# Mutating an antibody Fv against a HicB family protein

The target was a HicB family protein from Actinomycetes: MSMNTSVIVNHYSYRVQWSAEDGEYVGTCAELPGLSWLDESPAKTLNGIQKVAGEAVADMEANGGKIPEPYGPLFV

The starting Fv, with its heavy chain (HC) and light chain (LC) each numbered sequentially: VH: QVQLVQSGAEVKKPGASVKVSCKASGYLSKFDYLHWVRQAPGQGLEWMGYITPRNGRTKYNEKFRGKATMTSDTSASTAYMELSSLRSDDTAVYYCARSRVDSLAFDYWGQGTTVTVSS VL: DIVMTQSPSTLSASVGDRVTITCKASQDVSDYLAWYQQKPGKAPKLLISDADNLESGVPSRFSGSGSGTEFTLTISSLQPDDFATYFCQQHYSTPYTFGQGTKLEIK

Predicted structure:
Amino acid sequence: MSMNTSVIVNHYSYRVQWSAEDGEYVGTCAELPGLSWLDESPAKTLNGIQKVAGEAVADMEANGGKIPEPYGPLFV
Amino acid sequence: QVQLVQSGAEVKKPGASVKVSCKASGYLSKFDYLHWVRQAPGQGLEWMGYITPRNGRTKYNEKFRGKATMTSDTSASTAYMELSSLRSDDTAVYYCARSRVDSLAFDYWGQGTTVTVSS
Amino acid sequence: DIVMTQSPSTLSASVGDRVTITCKASQDVSDYLAWYQQKPGKAPKLLISDADNLESGVPSRFSGSGSGTEFTLTISSLQPDDFATYFCQQHYSTPYTFGQGTKLEIK
């Protein structure tokens, strides 16, 4: 993953929510709606979803695909 | 490009089980999703669930919890769906379909597997 | 579960006609809406993703629009190959529900 790609992924919109169904926190990424990460604490969940987003974007880039642009702040 | 090739038609008696396979050829990212969709004769489409080949994680439509079991064999690029305790109303065409991590629309579909349950 | 309701259920039209199919969601699905075409005995084929994104290889006479709860699929000039059943699907939250379908028939 290039330095420019790493910066882009860090600018994605992440969300951490409690999932009663799973009994864990669920991390999601707005720009990569197919990704999720479950973990026992909000901090671990945020770290996990950010890491897997980087891996997913690296995979997309390796296959010659465009990567999603960060949405940026919707409510500041 | 991805192609999804499913196993052949099955005829089963009530109470039996069936395992349908879906083999991916061409490039399939480990971040892709493989979904299963049911279509009963003359009916619409019904999402059953997905499996993620990367880690074997599944999500089921609650309607099919306990009826369907989805697994994958990443070394064979193949996903499976097993239907247990078959009943006549399980008669349908079963499709597998792929979605990408950046879009959840189903861009590639298998040809479908007809499962017929009759006494 | 999010209920997807298509209208009309059956549509009769002639080659060259402009047709519009509507899909309504029981709750806000943003733009996470796909359209599929299905011919008898065949698997569905993706036409439109994310409400308005035309899939590669799909003729430009197909277009999608809408957001939130109301969406449309438009075929600007019907061709013989377009007579099929059309389904919408929300991919906003599981279960990823489909509309009941719209059968497009030759008049």

All structures and binding outcomes here were predicted by computation, and none was measured in an experiment.

## Mutant 1: HC R100Y, V101I and L104Y

Together, HC R100Y, V101I and L104Y were predicted to impair binding. HC R100 had grazed target M60, and HC L104 had rested on target G34. HC V101 had lain against target G34 and L35, with a backbone-to-backbone hydrogen bond to G34. The mutant could not be placed reliably, leaving the cause unclear.

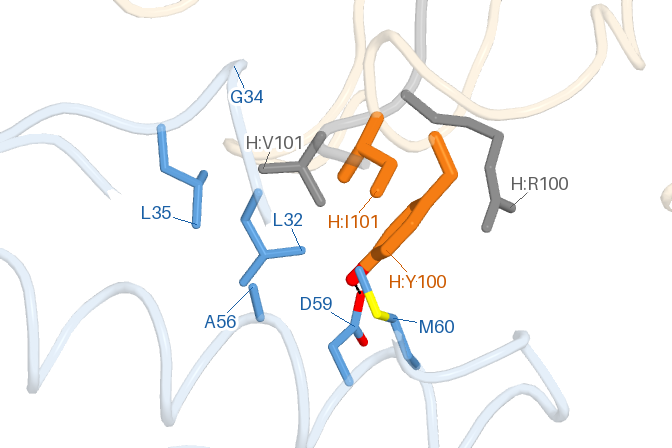
HC V101I and R100Y near target G34, L35 and M60, with old side chains gray, new ones orange and target residues blue. Only one of the repeated predictions is pictured each time, with dashes for its possible hydrogen bonds; the text counts only contacts that most of the models share.

## Mutant 2: HC V101I and S103Y

HC V101I with S103Y was disfavored by the calculation. HC S103 had only brushed target P33. Both mutations added bulk near the backbone pairing with target G34, so crowding was possible, but there was no dependable structure to confirm it.

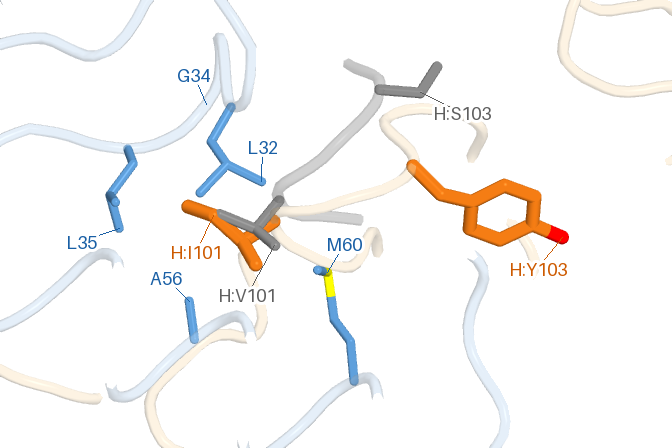
HC V101I and S103Y with target L32, G34, L35 and M60.

## Mutant 3: HC Y27N

On its own, HC Y27N was predicted to impair binding. The tyrosine had hydrogen-bonded to D59 and N63 on a target helix and leaned against N63. The new contacts were uncertain, but asparagine probably lacked the reach and ring surface to do the same.

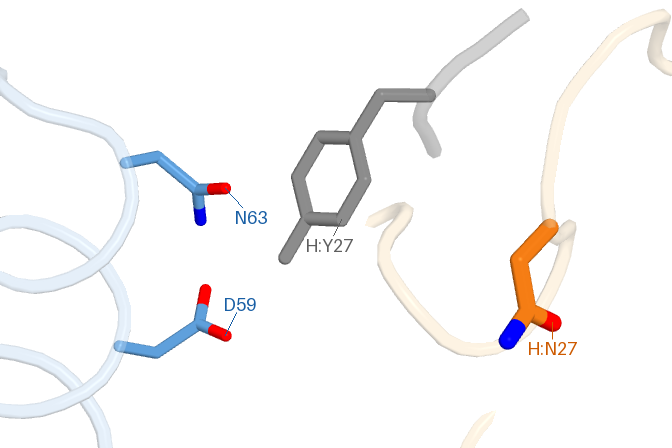
HC Y27N, laid onto the earlier design's pose, beside target D59 and N63.

## Mutant 4: HC Y27R and R54Y

The pair HC Y27R and R54Y was disfavored, so the starting Fv remained the best design so far. HC R54 had made only glancing contact with target V52. An arginine at HC 27 could in principle have paired with target D59, but no reliable pose emerged to show this.

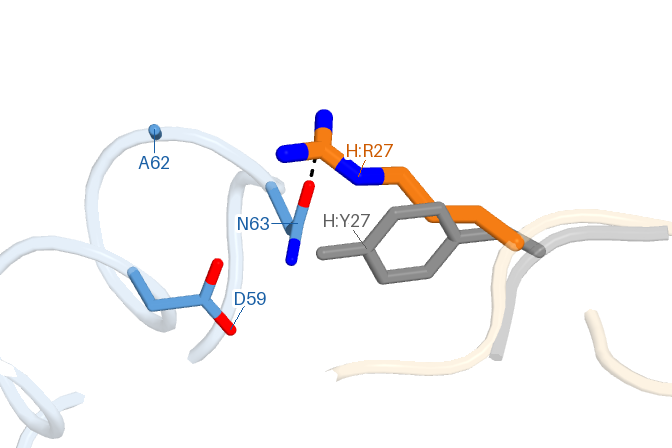
HC Y27R beside target D59, A62 and N63.

## Mutant 5: HC Y33Q

HC Y33Q was predicted to improve binding greatly and was carried forward. The tyrosine had pressed against target G34 and hydrogen-bonded to its backbone. Glutamine kept the bond without the packing, suggesting that a slimmer, flexible side chain fitted this target loop more easily than a ring.

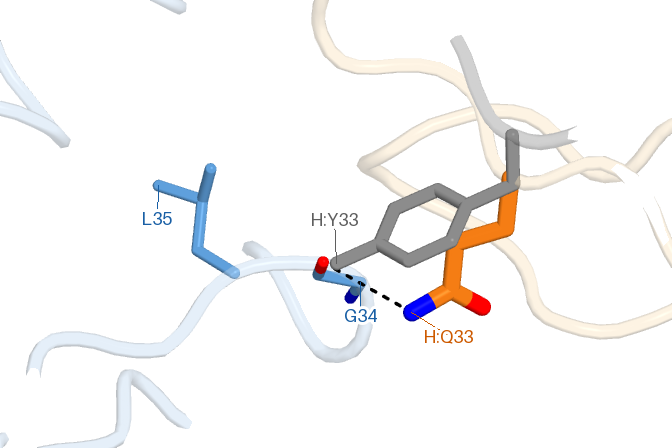
HC Y33Q next to target G34 and L35.

## Mutant 6: HC T52E and P53L

Adding HC T52E and P53L was favored by the calculation, and both were kept. Neither original residue had touched the target consistently. HC E52 now hydrogen-bonded to S36 on a target strand, while HC L53 made no lasting contact. The longer reach of glutamate offered a likely explanation, although replacing proline may also have altered the loop.

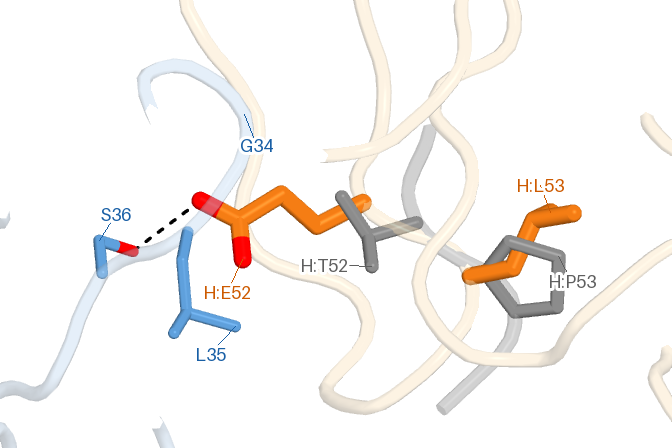
HC T52E and P53L with target G34, L35 and S36.

## Mutant 7: HC Q33Y and V101L

HC Q33Y combined with V101L was predicted to impair binding severely. In the best design so far, HC Q33 both touched and hydrogen-bonded to target G34, and HC V101 nestled against target L32, G34 and L35. Larger side chains may have crowded this shared spot, though the mutant's placement was too uncertain to tell.

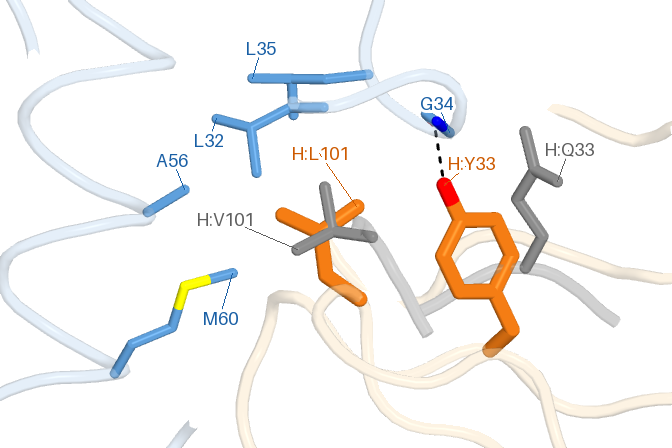
HC V101L and Q33Y near target L32, G34 and L35.

## Mutant 8: HC D102E, S103N and F106M

HC D102E, S103N and F106M were jointly predicted to improve binding, and all entered the best design so far. Where HC D102 had contacted target M60, glutamate also reached P68, plausibly through its extra methylene group. HC N103 skimmed target P33 as serine had, and HC 106 had no steady contact before or after.

Elsewhere, HC E52 and N55 gained hydrogen bonds to the backbone of target S36. HC Q33 lost its bond to target G34, and HC K59 its salt bridge to target E21. No single mutation could be credited.

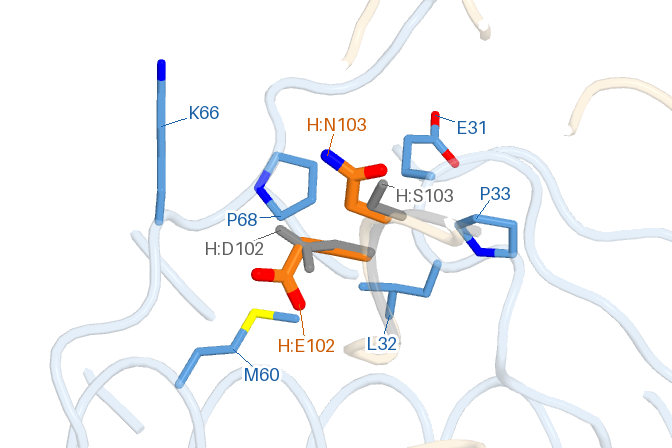
HC D102E and S103N with target P33, M60, K66 and P68.

## Mutant 9: HC E52R, R54V and L104I

The combination of HC E52R, R54V and L104I was strongly disfavored. HC R52 still hydrogen-bonded to target S36, but its backbone partner shifted from S36 to G34. HC V54 gave up the arginine's contacts with target V52 and the S36 backbone, and HC R57 no longer lay against S36. Since HC I104 preserved the contact with target P33, disruption around the strand seemed the likelier cause.

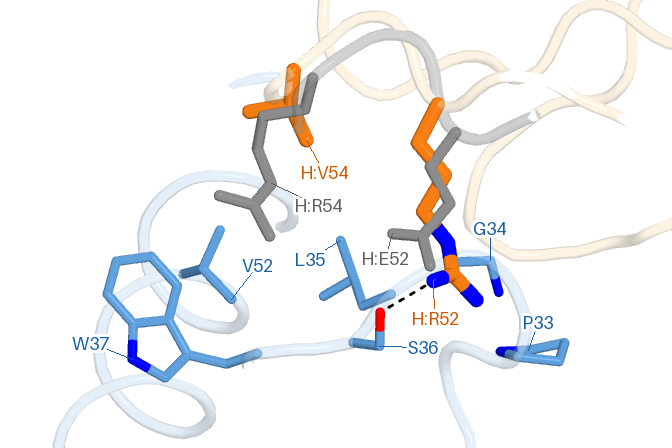
HC E52R and R54V near target G34, S36 and V52.

## Mutant 10: HC S29Y and R54T

With HC S29Y and R54T, binding was predicted to be impaired. Tyrosine traded the serine's hydrogen bond to target D59 for faint contact with D59 and N63, and nearby HC Y27 lost its hold on both. HC T54 only grazed target L35 and V52, without the bond to S36. HC Q33 regained its bond to target G34, apparently too little to compensate.

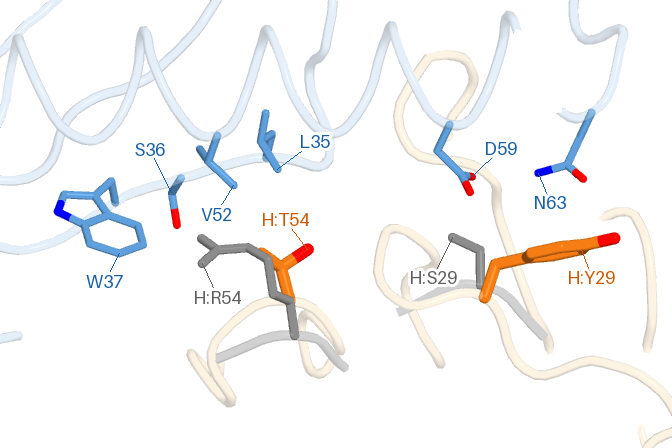
HC R54T and S29Y with target S36, V52, D59 and N63.

## Mutant 11: HC R57N, V101I and N103S

HC R57N, V101I and N103S were heavily disfavored as a set. HC R57 had formed a salt bridge with target D22 and stretched across S36 and L38, whereas asparagine offered just a hydrogen bond to S36. HC I101 retained the valine's contacts, and HC S103 made no steady ones.

HC Y27 also lost its bond to target D59 and its packing on N63, while HC F31 came away from target L35. The missing salt bridge was thus only one plausible contributor.

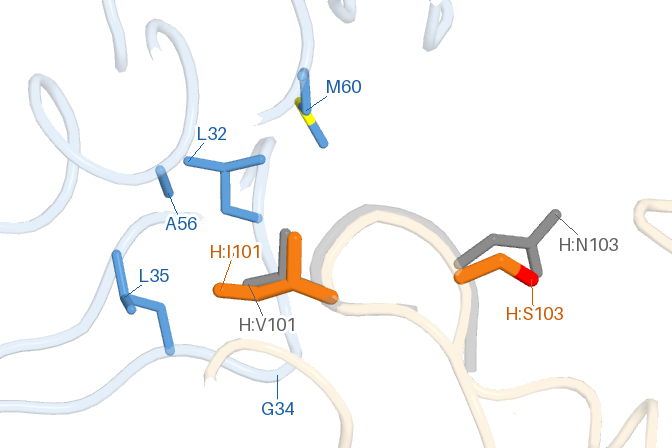
HC V101I and N103S near target L32, G34 and L35.

## Mutant 12: HC Q33Y, HC E102D and LC H91Y

Introducing HC Q33Y, HC E102D and LC H91Y was predicted to impair binding sharply. HC D102 still met target M60 and P68, and LC 91 remained without stable contact. HC Y33 hydrogen-bonded to the target G34 backbone, and HC F31 and L104 gained packing on target V52 and G34, respectively.

However, HC E52 lost its hydrogen bonds to target S36, and HC R54 left target V52. The ring at HC 33 may have disturbed these contacts, though this mutant did not isolate its effect.

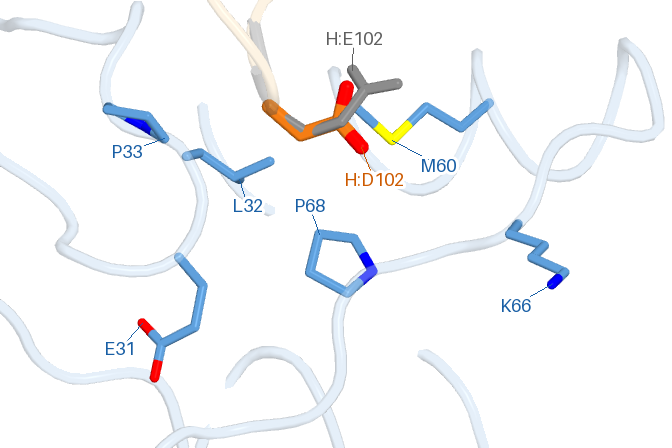
HC E102D beside target M60, K66 and P68.

## Mutant 13: HC S29K, R57K and N103F

HC S29K, R57K and N103F were strongly disfavored by the calculation. They replaced the serine bonded to target D59, the arginine paired with target D22 and the asparagine near target P33. Lysine conserved the charge at HC 57, but without a trustworthy pose the contacts could not explain the result.

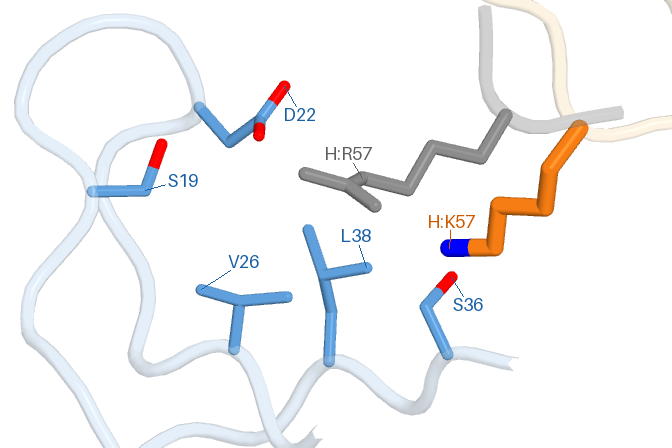
HC R57K with target D22, S36 and L38.

## Mutant 14: HC E102R

HC E102R alone was predicted to impair binding greatly. Glutamate had rested against target M60 and P68, and the mutant's binding position was unresolved. As aspartate had also been accommodated here, arginine was probably too large, unsuitably charged, or both.

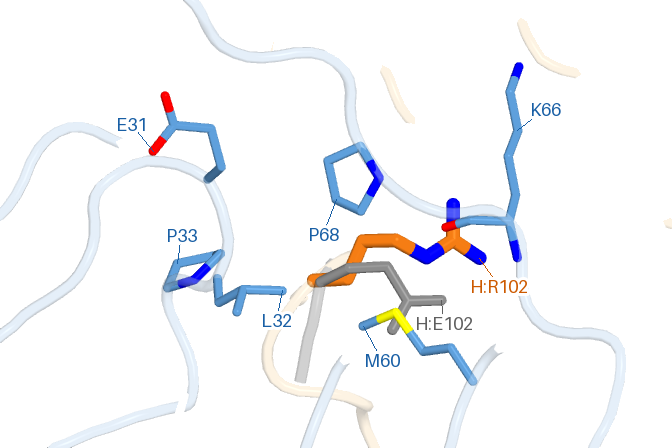
HC E102R, laid onto the earlier design's pose, near target M60, K66 and P68.

## Mutant 15: HC R57H, V101S and L104Y

HC R57H, V101S and L104Y were disfavored by a wide margin, and the Fv adopted a different pose. HC H57 lacked the salt bridge to target D22 and merely brushed G34. HC S101 lost the pairing with target G34 and skimmed S36, W37 and L38. HC Y104 left target P33 to lie on L38 and hydrogen-bond to E24. Removing a charged anchor and a hydrophobic one together may have allowed the shift.

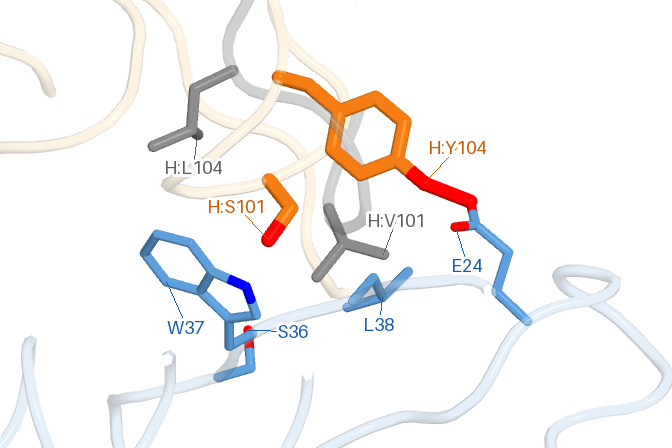
HC V101S and L104Y, with the old binder laid onto the new pose, near target E24, S36, W37 and L38.

## The final design

Mutant 8 was the best overall and was predicted to bind far better than the starting Fv, with a confidently modelled interface. It carried HC Y33Q, T52E, P53L, D102E, S103N and F106M.

Its sequence: VH: QVQLVQSGAEVKKPGASVKVSCKASGYLSKFDQLHWVRQAPGQGLEWMGYIELRNGRTKYNEKFRGKATMTSDTSASTAYMELSSLRSDDTAVYYCARSRVENLAMDYWGQGTTVTVSS VL: DIVMTQSPSTLSASVGDRVTITCKASQDVSDYLAWYQQKPGKAPKLLISDADNLESGVPSRFSGSGSGTEFTLTISSLQPDDFATYFCQQHYSTPYTFGQGTKLEIK

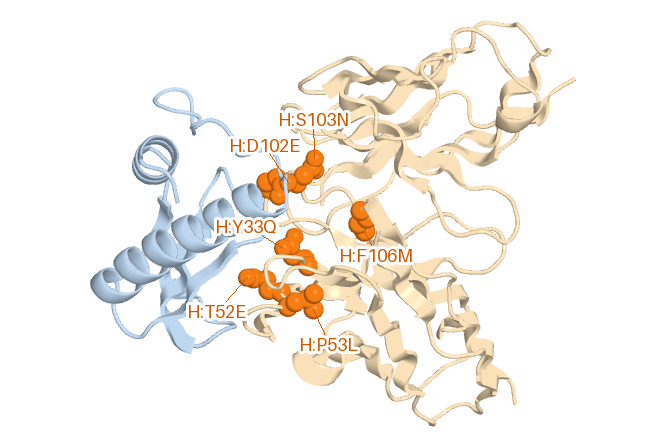
The whole final complex, with the target pale blue, the binder pale orange and side chains that differ from the start as orange spheres.

## What this target wanted from a binder

At the target loop around G34, the predictions favored modest side chains. Glutamine in place of tyrosine at HC 33 was the only gain traced to a single mutation. HC V101 supplied hydrophobic packing and a backbone hydrogen bond, while HC L104 covered target P33.

Along the target strand, the favored design offered polar groups from HC E52, R54 and N55 to S36. HC R57 and R65 formed salt bridges with nearby target D22 and E21, respectively. The target helix was met by aromatic HC Y27 and F31 and by a small hydrogen-bonding residue, HC S29. Glutamate at HC 102 reached target M60 and P68, and LC Y32 hydrogen-bonded to target Y71.

The predictions argued most directly against asparagine at HC 27, tyrosine at HC 33 and arginine at HC 102. They also disfavored replacing HC S29, R54, R57 or V101 and placing aromatic rings at HC 100, 103 or 104, although those mutations were seen only in combinations.